User: I have a nanobody designed against the resolvase/invertase-type recombinase catalytic domain-containing protein of Nocardia mangyaensis. How does it sit?

Target: MKPTAIGYLRSDISGTAQNWDEIRIRSLAKRYGYDLAKTIVCTPRTSDPITRLITTAHRTAAETVFTPHLAHLGTELPNALIRTCDVITVNDENTYARTYFVFASPTVIT

Starting nanobody: DVQLQESGGGLVQAGGSLRLSCAASGSILSLHRIGWWRQAPGKEREFVARINREGKIDLADSVKGRFTISIDSAENTLALQMNRLKPEDTAVYYCFAVLGTNYWGQGTQVTVSS

Here is the predicted structure of the unmutated complex.
Amino acid sequence: MKPTAIGYLRSDISGTAQNWDEIRIRSLAKRYGYDLAKTIVCTPRTSDPITRLITTAHRTAAETVFTPHLAHLGTELPNALIRTCDVITVNDENTYARTYFVFASPTVIT
Amino acid sequence: DVQLQESGGGLVQAGGSLRLSCAASGSILSLHRIGWWRQAPGKEREFVARINREGKIDLADSVKGRFTISIDSAENTLALQMNRLKPEDTAVYYCFAVLGTNYWGQGTQVTVSS
Repeated sequence: MKPTAIGYLRSDISGTAQNWDEIRIRSLAKRYGYDLAKTIVCTPRTSDPITRLITTAHRTAAETVFTPHLAHLGTELPNALIRTCDVITVNDENTYARTYFVFASPTVIT
Repeated sequence: DVQLQESGGGLVQAGGSLRLSCAASGSILSLHRIGWWRQAPGKEREFVARINREGKIDLADSVKGRFTISIDSAENTLALQMNRLKPEDTAVYYCFAVLGTNYWGQGTQVTVSS
């Protein structure tokens, strides 16, 4: 069974490219071997969007979040999110690996 | 930087087997989502197999039951055992890993003839 992923974007950051961003998220998730459960679309008015994202990731058992680029997640990659899931940026196809407590990766913390 | 080097590609008849190997410059156990991708002529590069942290293995549907992925930590290598090969498995196979960012090998050609 394929692992689950979800997409995430801010509509105000995607702007007129939002439909393309959603399509590219779905396409990249498929190429990366994920079942994309849904894409969360937030606005500046969305209350606590990172908490909503994390809650949705738990509810769907998602291992990975796809987003067009990191700016959608804020000024920096949220610690609470990266402790829950990998994050993949679609624009540059980069992976930010989930972080664990020290015991979860005892040999390497970088 | 992580350097990844594939080996073991070649020409094989349909129904045959090949074993690919990927050597890593640093400790392979420190790498995340280490695995194999492939690109057939005229197609996008696609996921084949990977090992996540905690040893969970993901396989593409097209290769389930035919391909096996493994790590030999003593040799510091990743392997892909490919059985019951089909012409549609013809592709360049890439080793892939994450350490802060994505790293790709240069690729090894696998050609499956009828």

Advisor: All structures here are computer models, and binding effects are predicted from them, not measured. Numbering runs sequentially along each chain, with no antibody scheme.

Framework residues Trp37, Glu44, Arg45 and Phe47 meet the target's Arg31 to Gly33, at the end of a helix. CDR3 follows the target strand from Glu93 toward Ala97, while CDR1 and CDR2 reach target Pro3, Tyr34, Glu63 and Asp86.

User: What happens with Asp58 to Leu, Gly100 to Arg and Asn102 to Ser together?

Advisor: Asp58 in CDR2 rests on target Pro3, near the like-charged Glu63. In CDR3, Gly100 grazes target Thr95, and Asn102 hydrogen-bonds with target Glu93, Asn94 and Thr95. This candidate is predicted to bind much more tightly and becomes the best design so far.

Leu58 keeps the Pro3 contact without the charge. Arg100 pairs backbone to backbone with target Ala97, and Ser102 does so with Thr95 while also bonding to Asn94. Less repulsion and better strand pairing may both help, but the credit is shared.

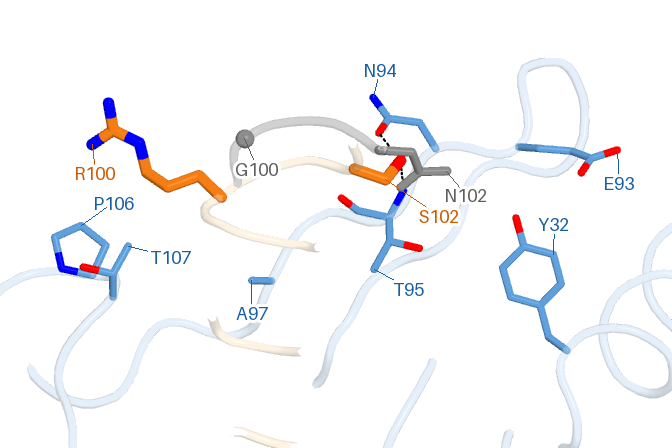
Asn102 to Ser and Gly100 to Arg near target Asn94, Thr95 and Ala97, with old side chains gray, new ones orange and target residues blue. The close-ups each come from a single predicted structure, whose polar contacts are dashed; the description keeps to bonds found in a majority of the models.

User: And Leu99 to Val?

Advisor: This CDR3 leucine only brushes target Ala97. Predicted affinity is lower, so Leu99 stays. Valine brushes Ala97 too, and the contacts don't explain the drop.

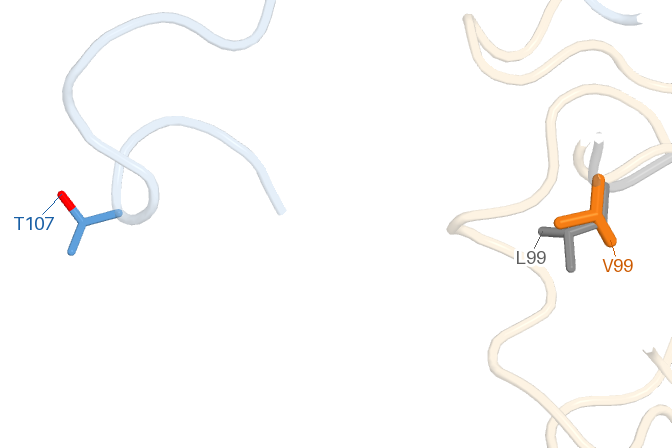
Leu99 to Val, with target Thr107.

User: What about Phe96 to Val?

Advisor: Phe96, at the base of CDR3, hardly reaches target Thr95. The mutation is predicted to be beneficial and joins the best design so far. Val96 has no lasting target contact. Elsewhere, binder Arg50 trades its bond to target Tyr32 for Tyr34 and Glu63, binder Arg53 settles against target Tyr100, and binder Trp37 leaves target Arg31. The effect is probably indirect, through how the nanobody seats itself.

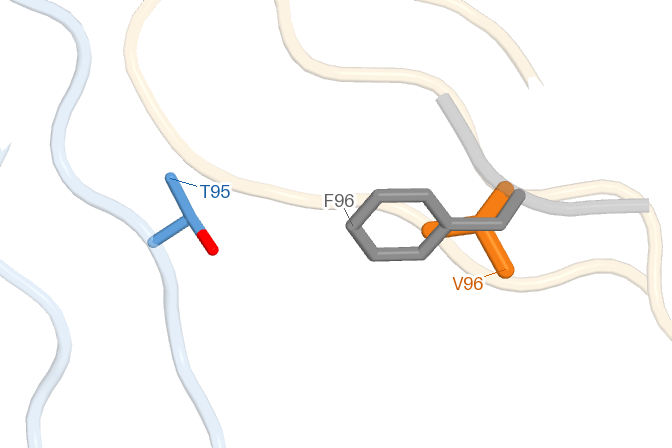
Phe96 to Val beside target Thr95.

User: How does Val98 to Leu fare?

Advisor: Val98 in CDR3 nestles against target Thr95 and Ala97. The calculation strongly disfavors leucine. It touches the same residues, but binder His32 loses its packing on target Asp86, Arg53 leaves target Tyr100, and Ser102 loses a bond to the Thr95 backbone. The longer side chain may push the surfaces apart.

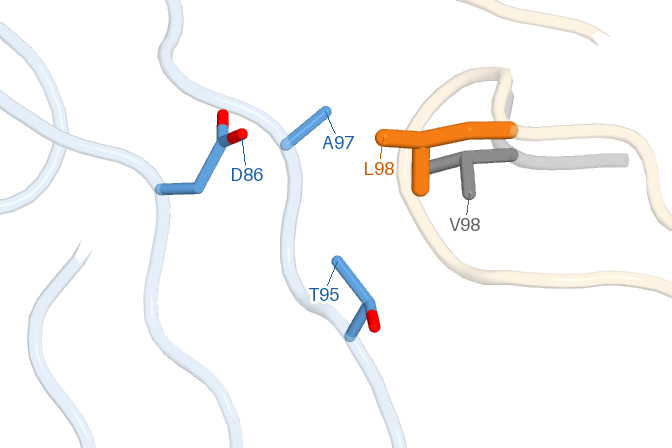
Val98 to Leu among target Asp86, Thr95 and Ala97.

User: What does Arg53 to Ser do?

Advisor: Arg53 in CDR2 lies against target Tyr100. The candidate is predicted to bind far more weakly. Serine makes no consistent contact, presumably being too short to reach the ring.

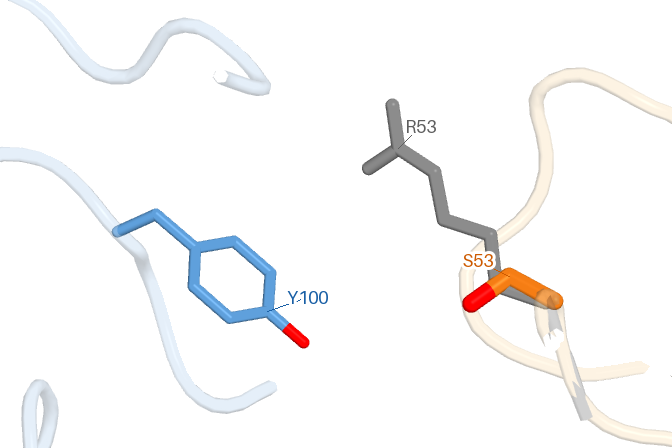
Arg53 to Ser, with target Tyr100.

User: And Arg53 to Asn?

Advisor: This replaces the same Tyr100 contact, and predicted affinity is again much lower. Asparagine only skims the tyrosine. Both results suggest a need for arginine's reach, or perhaps its flat, charged tip, which suits aromatic rings.

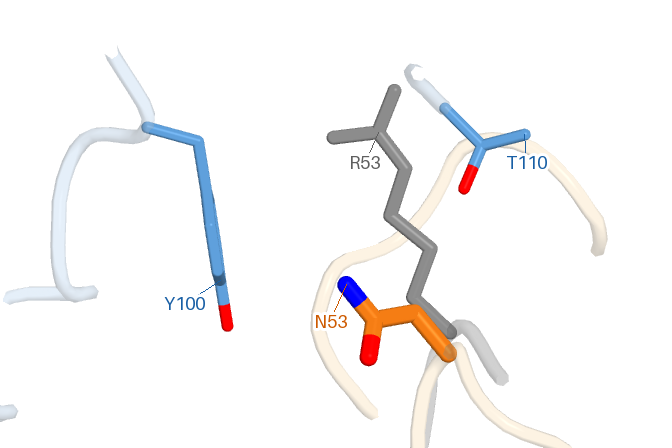
Arg53 to Asn, with target Tyr100 and Thr110.

User: What if Ser102 goes back to Asn?

Advisor: Ser102 hydrogen-bonds with target Asn94 and Thr95. The reversal is predicted to be deleterious, so serine stays. Asparagine keeps the backbone pairing with Thr95 and reaches the Glu93 backbone, but gives up the bonds to Asn94. A small hydroxyl seems to fit this strand better, which supports a role for serine in the first candidate's gain.

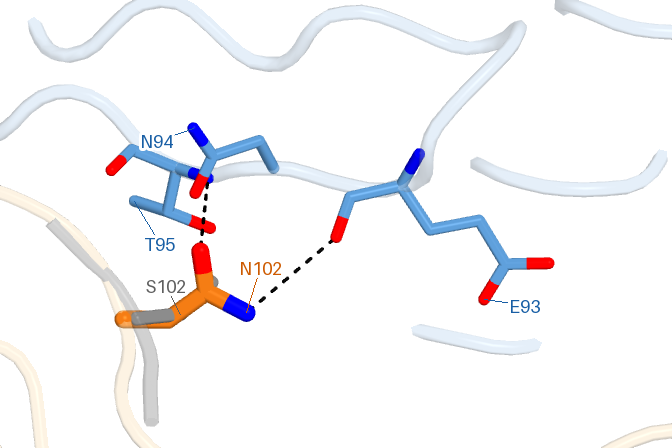
Ser102 to Asn along target Glu93, Asn94 and Thr95.

User: How about His32 to Asp, Leu58 to Arg and Ser102 to Leu?

Advisor: His32 in CDR1 hydrogen-bonds to target Asp86 and Tyr100 and touches Ala97. Leu58 covers target Pro3, and Ser102 bonds to the strand. The combination is heavily disfavored by the calculation, and no reliable pose emerges. An aspartate could repel Asp86, and leucine lacks serine's hydroxyl, but no single mutation can be blamed.

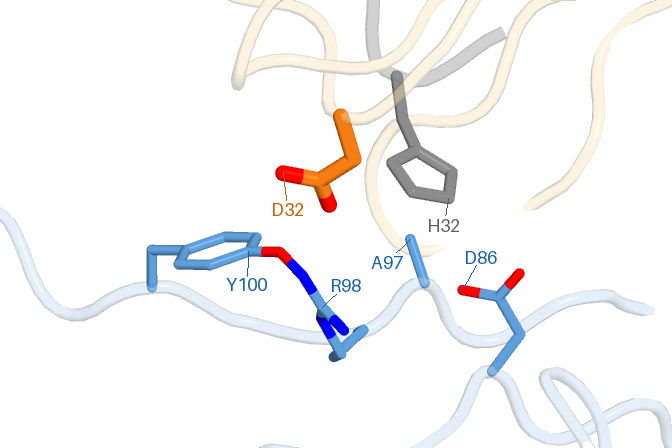
His32 to Asp near target Asp86, Ala97 and Tyr100.

User: What about Arg50 to Gly?

Advisor: Arg50 in CDR2 hydrogen-bonds to target Tyr34 and forms a salt bridge with Glu63. Predicted affinity falls sharply, and the model cannot place the nanobody with confidence. Glycine has no side chain to span that gap, which likely removes an anchor.

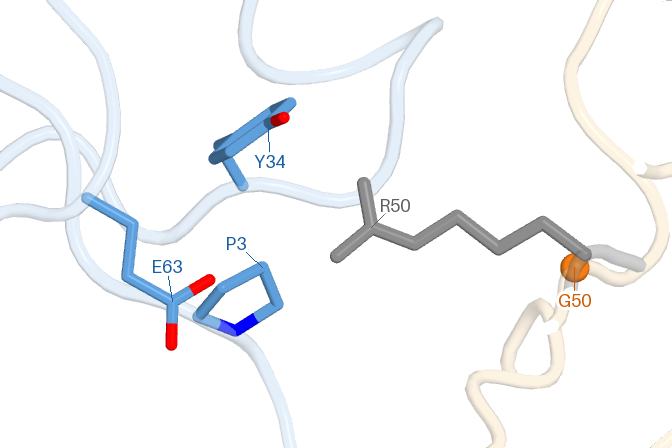
Arg50 to Gly, with target Pro3, Tyr34 and Glu63.

User: And Ser102 to Val?

Advisor: Serine's side chain and backbone both bond to the target strand at Asn94 and Thr95. With valine, the nanobody is predicted to bind much more weakly, and its placement is uncertain. A branched, nonpolar side chain offers no hydrogen bond and may crowd the paired backbones.

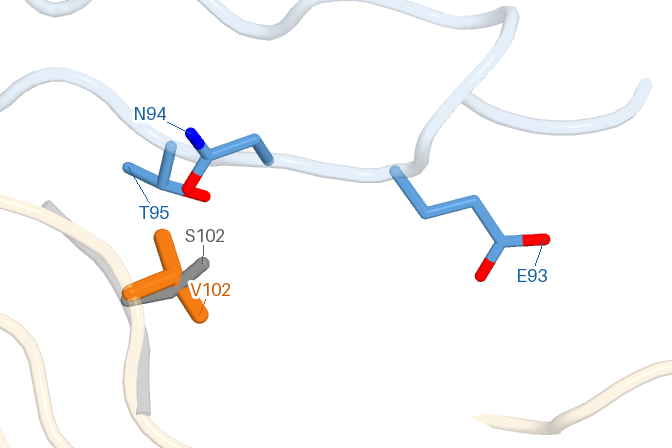
Ser102 to Val, laid onto the earlier design's pose, beside target Glu93, Asn94 and Thr95.

User: What does Leu58 to Thr do?

Advisor: Leu58 sits on target Pro3. This mutation is predicted to be strongly deleterious. Threonine scarcely reaches the proline, Arg50 swaps its bonds with target Tyr34 and Glu63 for the Tyr32 backbone, and Ser102 loses a bond to Thr95. A new salt bridge from binder Asp61 to target Lys2 does not compensate. Proline's ring probably needs a larger nonpolar partner.

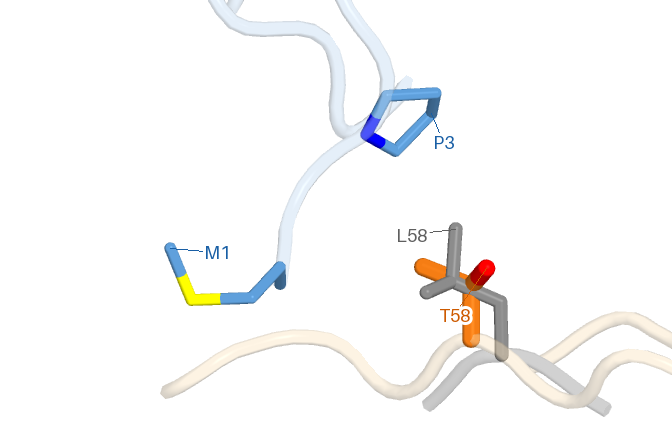
Leu58 to Thr near target Met1 and Pro3.

User: Suppose we combine Leu58 to Ile, Val98 to Tyr and Ser102 to Gly?

Advisor: These residues contact target Pro3, Thr95 with Ala97, and Asn94 with Thr95, respectively. Predicted affinity is far lower, with no dependable pose. Tyrosine may be too bulky where even leucine is disfavored, and glycine drops the hydroxyl, but the effects can't be separated.

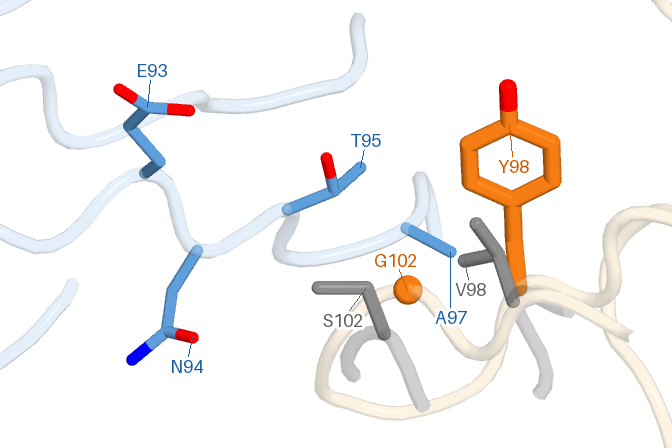
Ser102 to Gly and Val98 to Tyr along target Glu93, Asn94, Thr95 and Ala97.

User: What about Arg33 to Val?

Advisor: Arg33 in CDR1 forms salt bridges with target Glu63 and Asp86. The candidate is predicted to bind more tightly and is now the best design so far. Val33 makes no sustained target contact, while Arg50 leaves Glu63 to bond with the target's Tyr32 backbone and lie against Tyr34. The contacts don't clearly explain the gain. Perhaps the salt bridges fail to repay the cost of immobilizing arginine and stripping away its water.

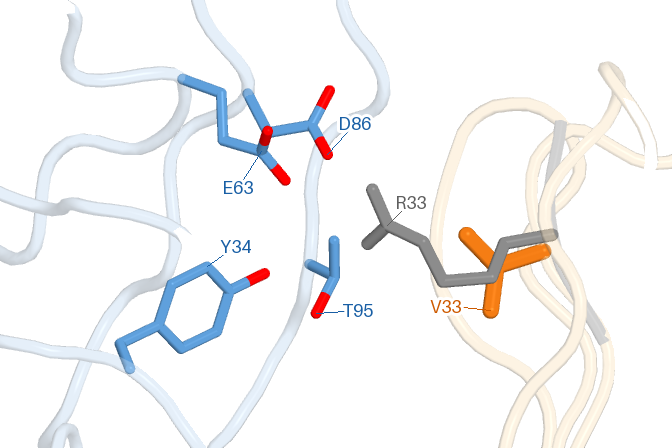
Arg33 to Val, with target Tyr34, Glu63, Asp86 and Thr95.

User: And Leu58 to Lys?

Advisor: The leucine still rests on target Pro3. Lysine is strongly disfavored by the calculation, which finds no convincing pose. Its charge may sit poorly against the proline and near target Lys2, consistent with a preference for nonpolar packing here.

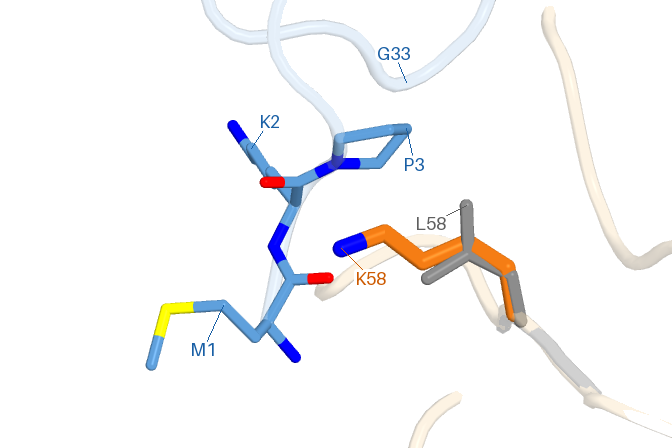
Leu58 to Lys, laid onto the earlier design's pose, near target Met1, Lys2, Pro3 and Gly33.

User: How does Arg50 to Ser fare?

Advisor: Arg50 now bonds to the target's Tyr32 backbone and leans on Tyr34. The mutation is predicted to be highly deleterious. The nanobody adopts a different pose, in which Ser50 has no stable target contact. Serine is likely too short to hold the original arrangement.

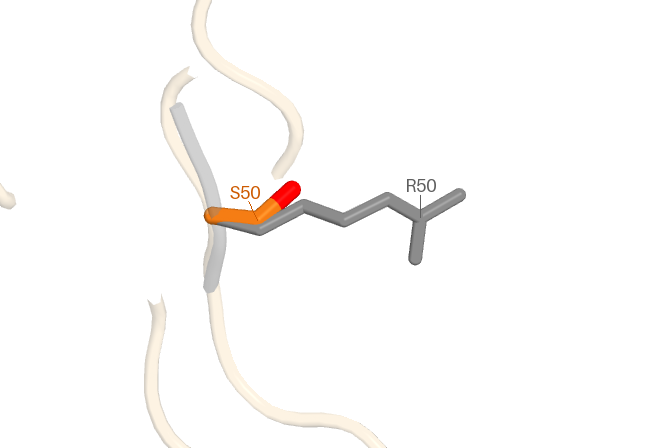
Arg50 to Ser, with the old binder laid onto the new pose and no target residue close enough to draw.

User: What about Arg53 to Leu, Val98 to Met and Arg100 to Leu together?

Advisor: In this design Arg53 only grazes target Tyr100. Val98 touches target Thr95 and Ala97, and binder Arg100 pairs with the Ala97 backbone. The candidate is predicted to bind far more weakly and has no trustworthy pose. Losing Arg53 or enlarging Val98 could each contribute, given the earlier single mutations, while the role of Leu100 is unresolved.

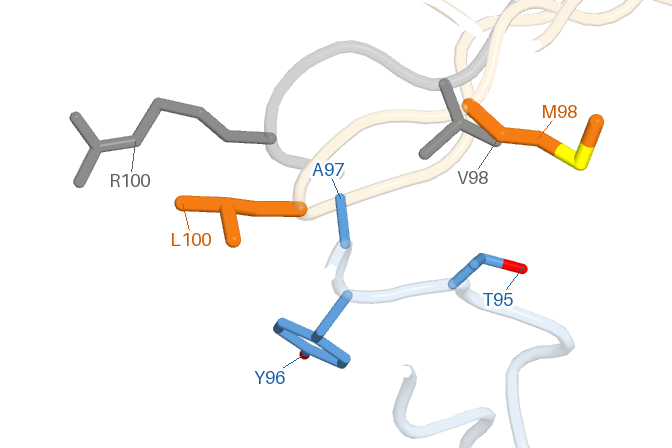
Arg100 to Leu and Val98 to Met, laid onto the earlier design's pose, beside target Thr95, Tyr96 and Ala97.

User: And Arg50 to Asn?

Advisor: This replaces the arginine's contacts with target Tyr32 and Tyr34. Predicted affinity drops steeply, and the pose is unresolved. Asparagine can donate hydrogen bonds but, like glycine and serine, lacks arginine's length and charge, so polarity alone seems insufficient.

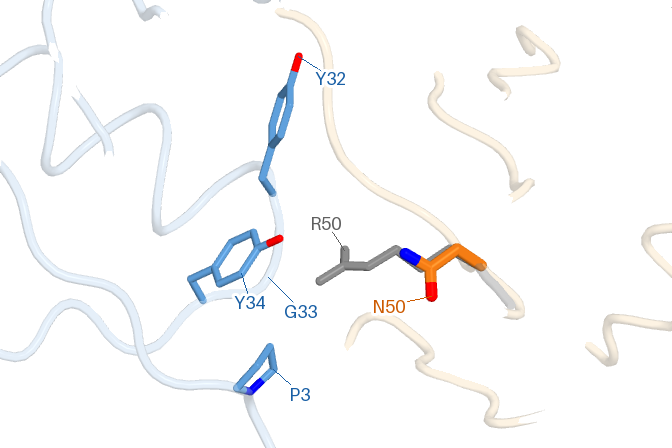
Arg50 to Asn, laid onto the earlier design's pose, near target Pro3, Tyr32, Gly33 and Tyr34.

User: Which design comes out best overall?

Advisor: The one carrying Arg33 to Val, Asp58 to Leu, Phe96 to Val, Gly100 to Arg and Asn102 to Ser. Its interface is confidently modelled, and it is predicted to bind much more tightly than the starting nanobody.

Final sequence: DVQLQESGGGLVQAGGSLRLSCAASGSILSLHVIGWWRQAPGKEREFVARINREGKILLADSVKGRFTISIDSAENTLALQMNRLKPEDTAVYYCVAVLRTSYWGQGTQVTVSS

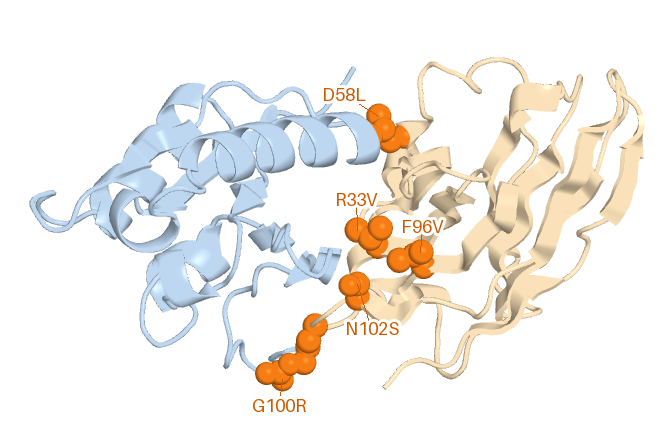
The final complex, with the target pale blue, the nanobody pale orange and side chains that differ from the start as orange spheres.

User: So what does this target want from a binder?

Advisor: The predictions favor a CDR3 that pairs its backbone with the target from Asn94 to Ala97, with compact valine at binder position 98 and serine's small hydroxyl at 102. In CDR2 they favor long arginines at 50, against target Tyr32 and Tyr34, and at 53, near target Tyr100, plus nonpolar leucine at 58 over target Pro3.

In the final model, binder His32 bonds to target Asp86 and Tyr100, and Trp37, Glu44, Arg45 and Phe47 hold target Arg31 to Gly33, though none of these binder residues is tested alone. Valine is favored over the larger original residues at binder positions 33 and 96, but not over leucine at 99.

The calculations argue against shortening Arg50 or Arg53, enlarging Val98, putting a branched nonpolar residue at 102, or placing a charged or small polar one at 58. Here they appear to reward close fit and backbone hydrogen bonds more than extra salt bridges.